# Substitutions in a minibinder designed against chlorophyll synthase

The target was an 89-residue sequence from the chlorophyll synthase of Tetraselmis sp. GSL018, possibly a single domain of the enzyme. Its site was largely helical and hydrophobic, with scattered polar and charged residues. All structures and binding outcomes described here were computed, and none was measured experimentally.

Target sequence: MYGEQGAKWTTVLMTDIPQLLAAAYLLGFREQPAHAALVTACVLVQMVIQRRLLFHGDILDNDVAYMAQSNPFMCLAIYVVTVAVSGPR

Starting minibinder: SKKKEKLKKADKLMDKLVKKQKKQPEAALKIVVKEAEDEDEGGGGDEVREKRILVLFLLIWFVFHIFAMLMLIKVARKKRKEEIEEAEE

A model of the two together, with the target as the first chain:
């Protein structure tokens, strides 16, 4: 098991991939570029947080900060997708 | 003693944060599931199928988020426990 390094990469992949797929879906299949852009912006903020708090620092010190800063943006992305698919085109 | 107290405080803060952040994505998921249940009216077959696929995708996204969160917490707690044991030696 990779320990800390493996946990960092798994977290990044499991967080970013579903959001990028959702953004691509909104842009390509639902033709909702405004919502897709908003989801993409949320992912980019999360990627910056991932780089700064997961990979750059020590997980011992940064795990609470990462969760507190990154997860609200992920939740916002979920709500944006929910709104986009619930309404008319 | 102060290092040990800091590490224990971080564990306590993480427990609070996990509890809070687990509930937020669940709320969005419930909205989409309810709309999938309501879509038997009016829409074409493609819309019904698309919404069922989106519900499944959001369920998978939620599971990935919970798994990533739990894995990161487990690694961070193990590392903090090791640091406490090293400090006691």
């Amino acid at each position: 098991m990779y320990g800390e390094q493996g946990a960092k990469w798994t977290t990044v992949l499991m967080t970013d991939i579903p959001q990028l797929l959702a953004a691509a879906y909104l842009l390509g299949f639902r033709e909702q570029p405004a919502h897709a852009a908003l989801v993409t912006a949320c992912v980019l903020v999360q990627m910056v947080i991932q780089r700064r708090l997961l990979f750059h620092g020590d997980i011992l010190d940064n795990d609470v900060a990462y969760m507190a800063q990154s997860n609200p943006f992920m939740c916002l992305a979920i709500y944006v997708v929910t709104v986009a698919v619930s309404g008319p085109r | 003693s102060k290092k040990k107290e800091k590490l224990k405080k971080a564990d306590k803060l993480m427990d609070k944060l996990v509890k809070k952040q687990k509930k937020q994505p669940e709320a969005a998921l419930k909205i989409v599931v309810k709309e999938a249940e309501d879509e038997d009216e009016g829409g074409g077959g493609d819309e019904v199928r698309e919404k069922r696929i989106l519900v499944l995708f959001l369920l998978i996204w939620f599971v990935f988020h919970i798994f990533a969160m739990l894995m990161l917490i487990k690694v961070a707690r193990k590392k903090r426990k090791e640091e406490i044991e090293e400090a006691e030696e």

The binder met the site with two helices. A script chose the substitutions, and each variant was built on and compared with the current lead, the best design up to that point.

## Contacts along both binder helices

L7M altered a helix 1 leucine that only grazed target L60. The variant was predicted to bind about as strongly as the current lead, the starting design. Methionine made the same marginal contact, and the loss of the hydrogen bond from binder Q21 to the target M67 backbone carried no evident cost.

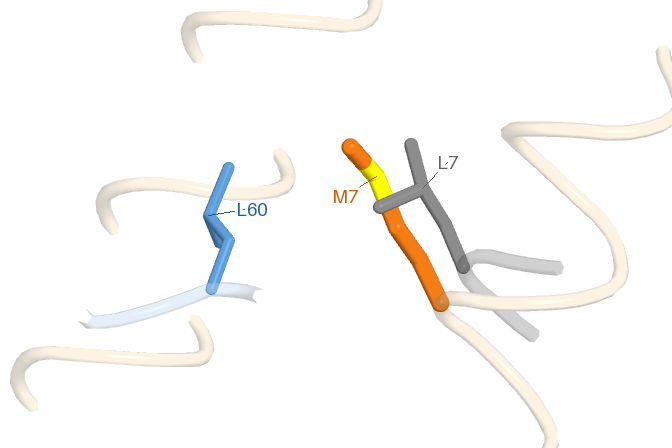
L7M near target L60, with the old side chain in gray, the new one in orange and target residues in blue. Only one of the repeated predictions is pictured each time, with dashes for its possible hydrogen bonds; the description keeps to bonds found in a majority of the models.

F67G removed a helix 2 ring that lay against target M14. The substitution appeared neutral for predicted binding. Glycine scarcely reached that methionine, suggesting that the ring had contributed little.

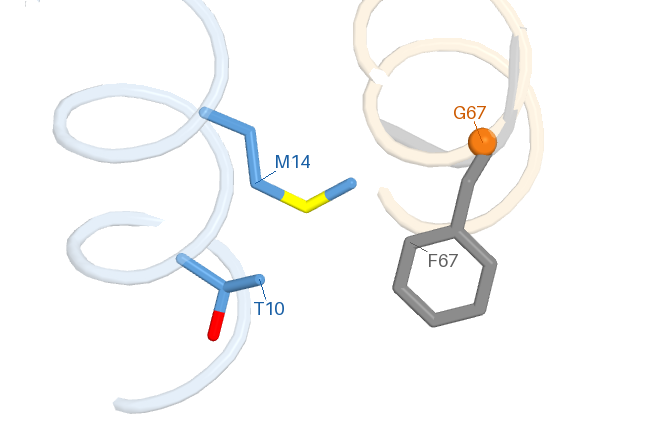
F67G with target T10 and M14.

L7R was paired with V75Y, which replaced a helix 2 valine resting on target E4 and A7. The binder was predicted to hold the target more loosely than the current lead did. No reliable bound arrangement emerged, so neither the added charge nor the bulkier ring could be singled out.

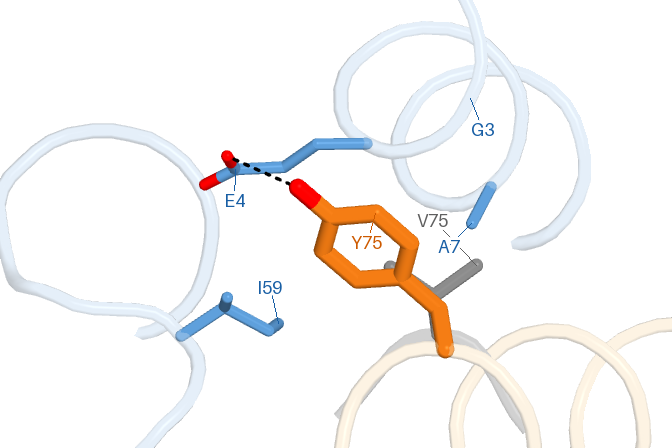
V75Y with target G3, E4, A7 and I59.

Q24L and E50D came together. Q24 in helix 1 touched target C75, while E50 in helix 2 packed against and hydrogen-bonded to target Y25 and formed a salt bridge with R30. By the model's reckoning, this variant was as good a binder as the current lead. Leucine still reached C75, and the shorter aspartate lost the packing but kept both polar interactions, which may explain the tolerance.

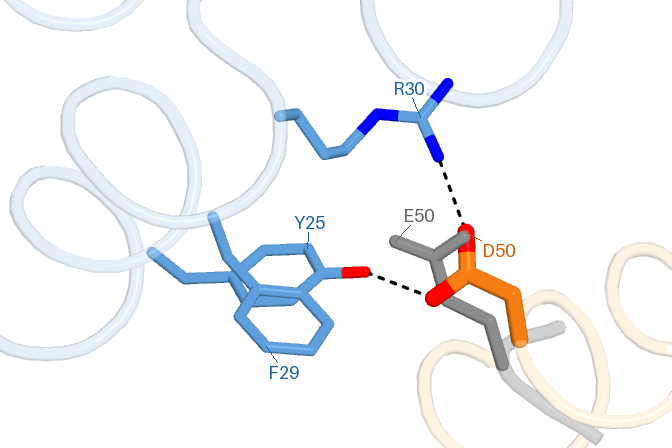
E50D with target Y25, F29 and R30.

## The aromatic face of helix 2 and its flanks

V18T changed a helix 1 residue that brushed target M67, and the accompanying F64R replaced a ring lying on target M14. The variant was expected to bind less strongly than the current lead. The model could not place it with confidence. A charge against a hydrophobic patch was a plausible cause, although both substitutions added polarity and neither was tested alone.

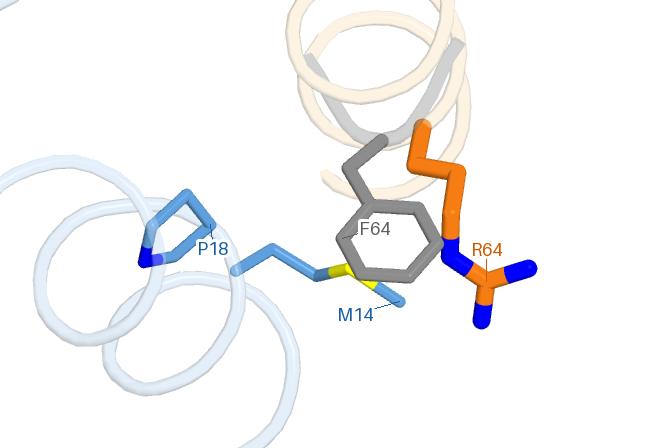
F64R with target M14 and P18.

W61V replaced a tryptophan nestled among target P18, Q19, M74, A77, I78 and V81. The substitution appeared to hurt predicted binding. No dependable complex was obtained, probably because valine was too small to fill the space between these target helices.

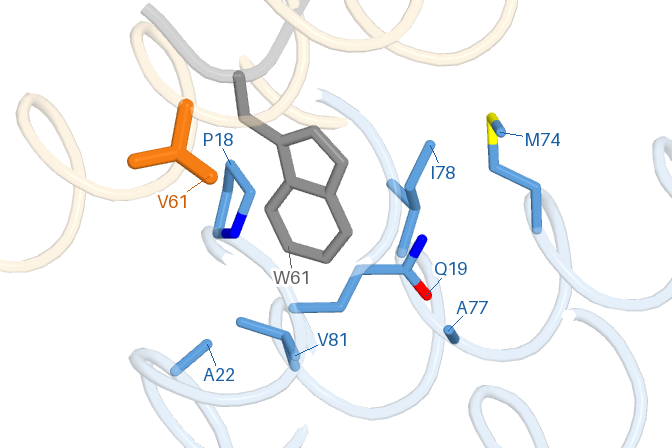
W61V with target P18, Q19, A22, M74, A77, I78 and V81.

K51N altered a helix 2 lysine in faint contact with target V85 and S86. The binder was expected to grip the target more loosely than the current lead did. Its placement became uncertain, an effect that the lysine's weak contacts did not explain.

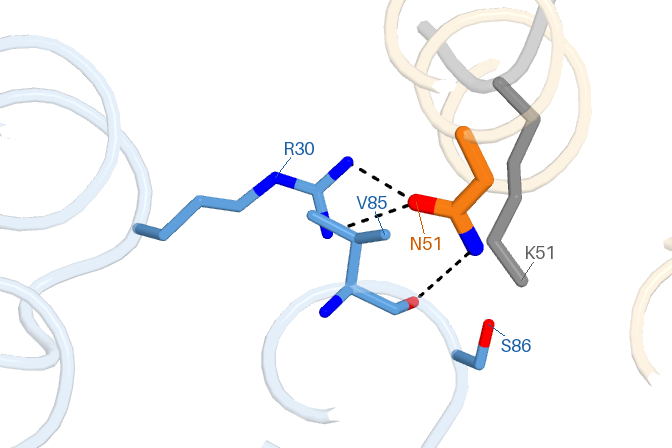
K51N with target R30, V85 and S86.

H65F changed a histidine set against target N71 and M74. In the model, this variant was a far stronger binder, and it became the current lead. Phenylalanine kept those contacts and added C75, while binder W61 reached target A22 and some packing elsewhere was lost. The histidine had made no hydrogen bond to the target, so a nonpolar ring probably suited this partly hydrophobic surface better.

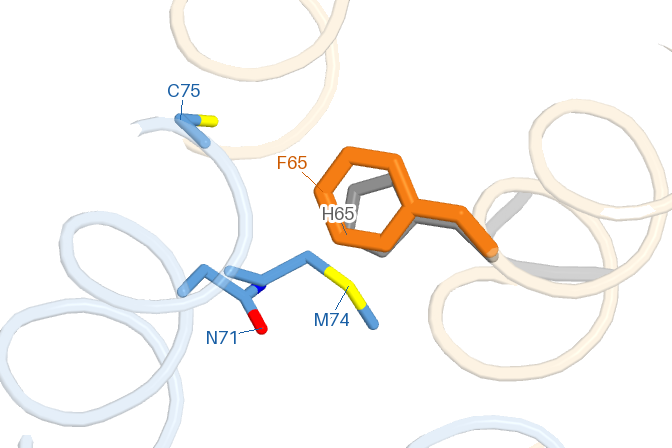
H65F with target N71, M74 and C75.

M69N and A76T altered helix 2 residues that touched target M67 and D63, respectively. The variant was predicted to bind more strongly than the current lead, and both substitutions were carried forward. Binder N69 stayed against target M67 and hydrogen-bonded to N71. Binder T76 hydrogen-bonded to target D63 and extended its packing to I59 and L60, although binder F65 no longer reached target C75. Either new hydrogen bond, or the added packing, could have accounted for the gain.

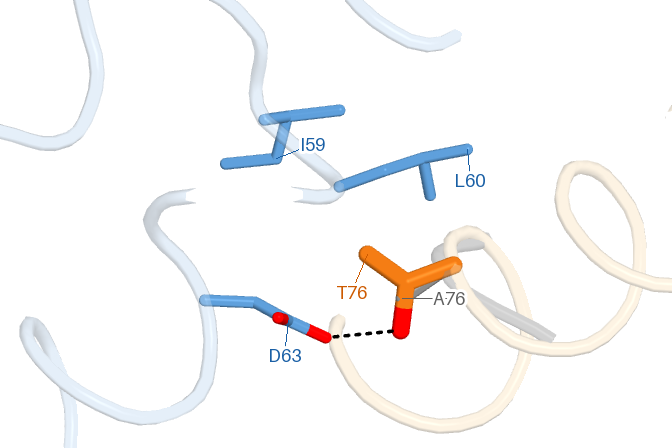
A76T with target I59, L60 and D63.

F65Y added a hydroxyl to the ring facing target N71 and M74. The substitution appeared to hurt predicted binding severely. Tyrosine kept the same neighbours but formed no hydrogen bond to the target. Together with the histidine result, this suggested that an unpaired polar group was costly here.

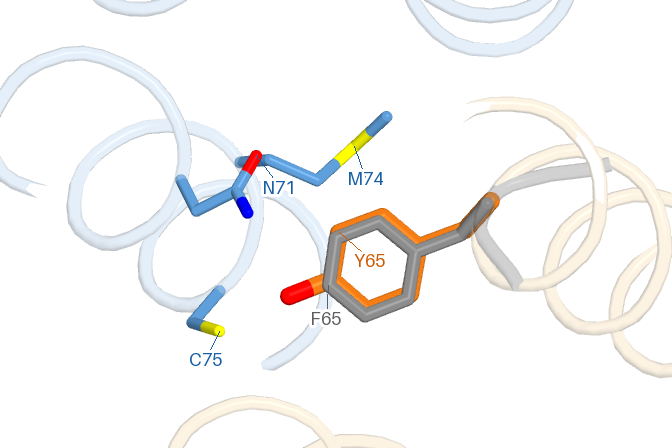
F65Y with target N71, M74 and C75.

M71A shortened a helix 2 side chain spanning target Y2, A7 and T10. The binder was predicted to hold on about as tightly as the current lead did. Alanine retained only faint contact with A7 and T10, so this packing was apparently dispensable.

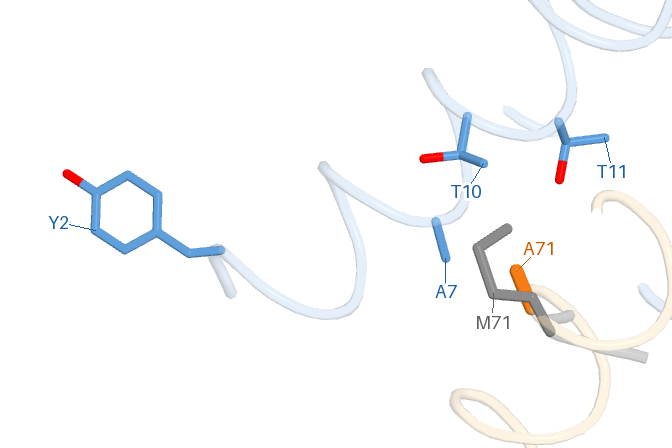
M71A with target Y2, A7, T10 and T11.

## The region around target T82 and S86

K51E reversed the charge of a lysine that, in the current lead, hydrogen-bonded to the backbone of target V85. By the model's reckoning, the variant was a weaker binder. Glutamate made no lasting contact with the target. Since asparagine had also fared worse, the position may have needed lysine's length and positive charge near the end of the target helix.

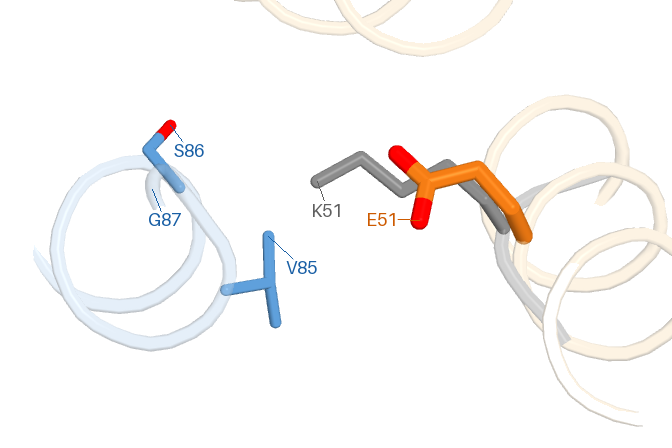
K51E with target V85, S86 and G87.

P25A and E35D shortened side chains in helix 1, where P25 packed against target C75 and I78, and E35 hydrogen-bonded to target S86. The variant was predicted to bind far less strongly than the current lead. Alanine only skimmed I78, and aspartate touched S86 without the hydrogen bond. Either loss could have been responsible.

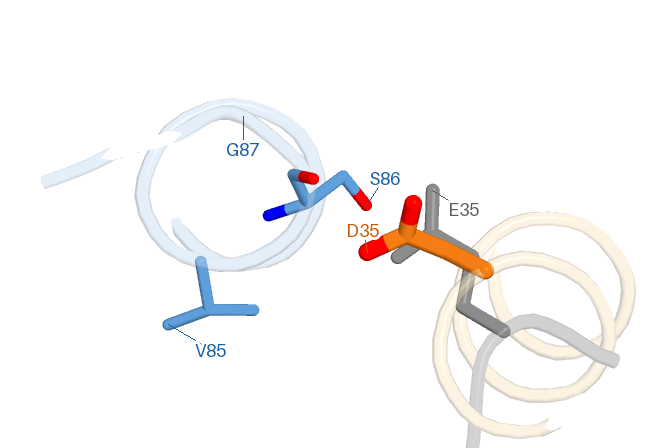
E35D with target V85, S86 and G87.

A28Y enlarged a helix 1 residue resting on target T82. The substitution appeared neutral for predicted binding. Tyrosine additionally reached target I78 and Y79, while binder Q24 lost contact with target C75. The site evidently had room for the ring without rewarding it.

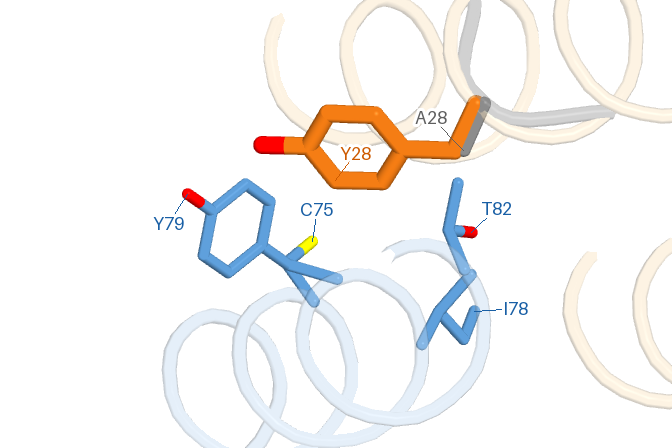
A28Y with target C75, I78, Y79 and T82.

## Helix 1 and the adjoining rings of helix 2

Q21M replaced a helix 1 glutamine that hydrogen-bonded to target N71 and the M67 backbone. The binder was expected to hold the target far more loosely than the current lead did. Methionine still packed against N71 but made neither bond, suggesting that the position needed a polar group and that similar size was not enough.

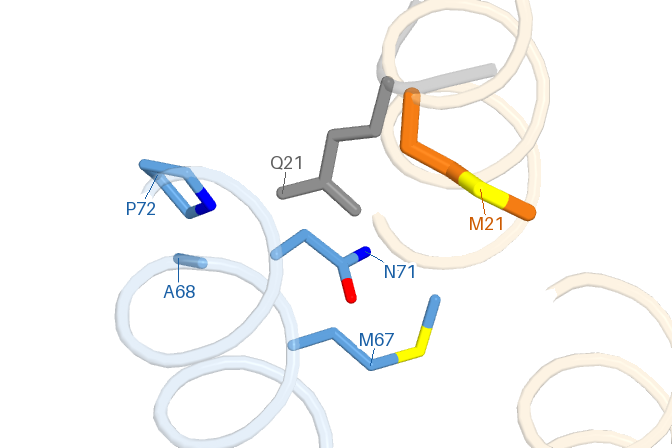
Q21M with target M67, A68, N71 and P72.

L13A trimmed a helix 1 leucine touching target V64 and was combined with F65Y, at the ring facing target N71 and M74. In the model, this variant was a far weaker binder than the current lead. Both new residues kept those contacts, although binder F64 lost target P18. F65Y alone had caused a large predicted loss, so the effect of L13A remained unresolved.

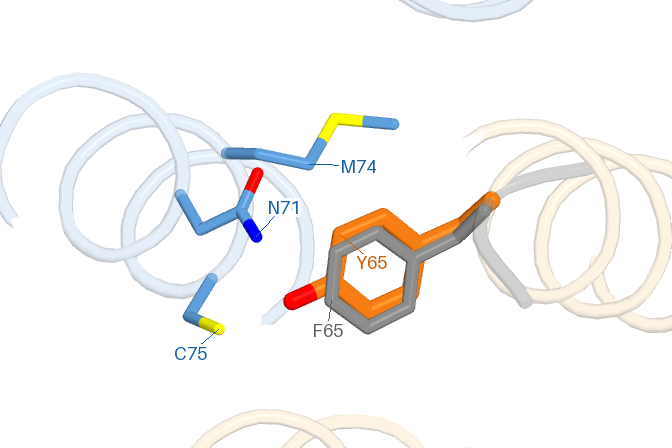
F65Y with target N71, M74 and C75.

A10W enlarged a helix 1 residue that just reached target V64, while F64I replaced a ring then covering target M14 and P18. The variant was expected to bind far less strongly than the current lead. Tryptophan gained no further contact, and isoleucine lost P18. As with F64R, the result was consistent with a need for the flat ring, but the second substitution prevented a firm assignment.

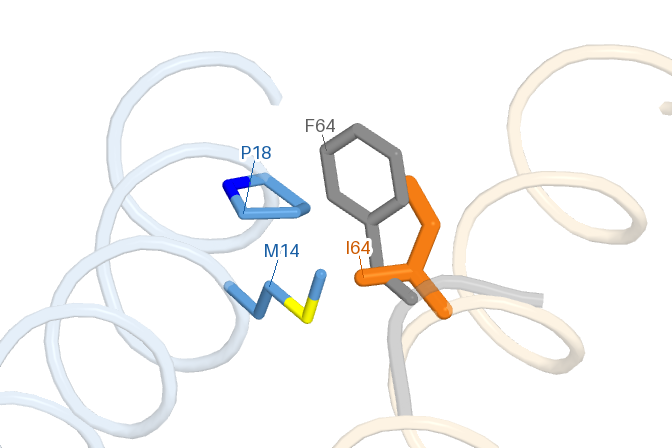
F64I with target M14 and P18.

Q21N shortened the glutamine bonded to target N71 and the M67 backbone, and V48A altered a helix 2 residue with no persistent target contact. The pair appeared to help predicted binding, and the variant became the current lead. Asparagine kept the hydrogen bond to N71 but not the one to M67, while binder A48 stayed clear of the target. Comparison with Q21M pointed to the N71 bond as the important one, but the contacts did not explain the gain or show which substitution produced it.

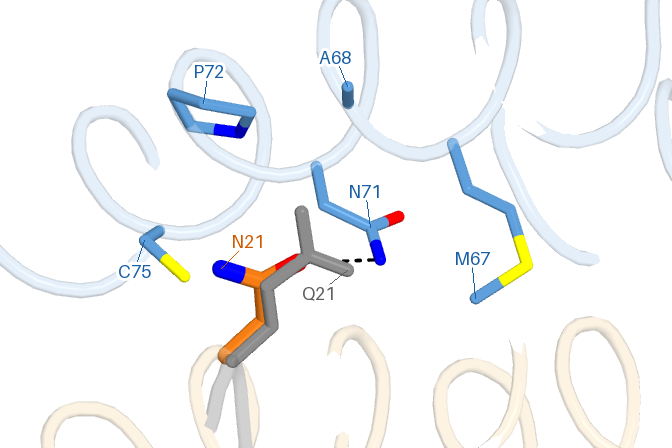
Q21N with target M67, A68, N71, P72 and C75.

## The resulting interface

The best design overall carried Q21N, V48A, H65F, M69N and A76T. It was predicted to bind far more strongly than the starting design, with a confidently modelled interface.

Final sequence: SKKKEKLKKADKLMDKLVKKNKKQPEAALKIVVKEAEDEDEGGGGDEAREKRILVLFLLIWFVFFIFANLMLIKVTRKKRKEEIEEAEE

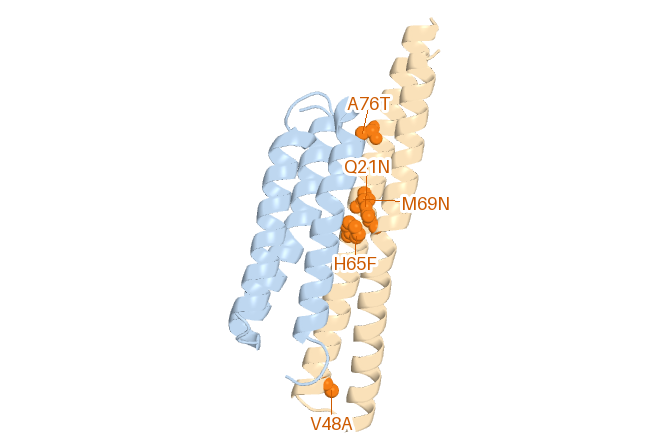
The final complex, with the target in pale blue, the binder in pale orange and side chains that differ from the start as orange spheres.

The predictions favored a hydrophobic, aromatic core on binder helix 2: W61 between the target helices bearing P18 and I78, F65 against target M74 and N71, and, less certainly, F64 over target M14 and P18. Around this core they favored polar groups with partners. These included an amide at binder position 21 bonded to target N71, and binder K51 reaching the target V85 backbone. Paired substitutions also supported binder N69 against target N71, binder T76 against target D63, and retention of binder P25 and E35, without separating their individual effects.

The predictions disfavored a small residue at binder position 61, a polar ring at 65, methionine at 21, and asparagine or glutamate at 51. Trimming binder positions 67 or 71, or enlarging 28, made little difference, so this target appeared to reward well-matched chemistry at the key positions more than additional contact at the edges.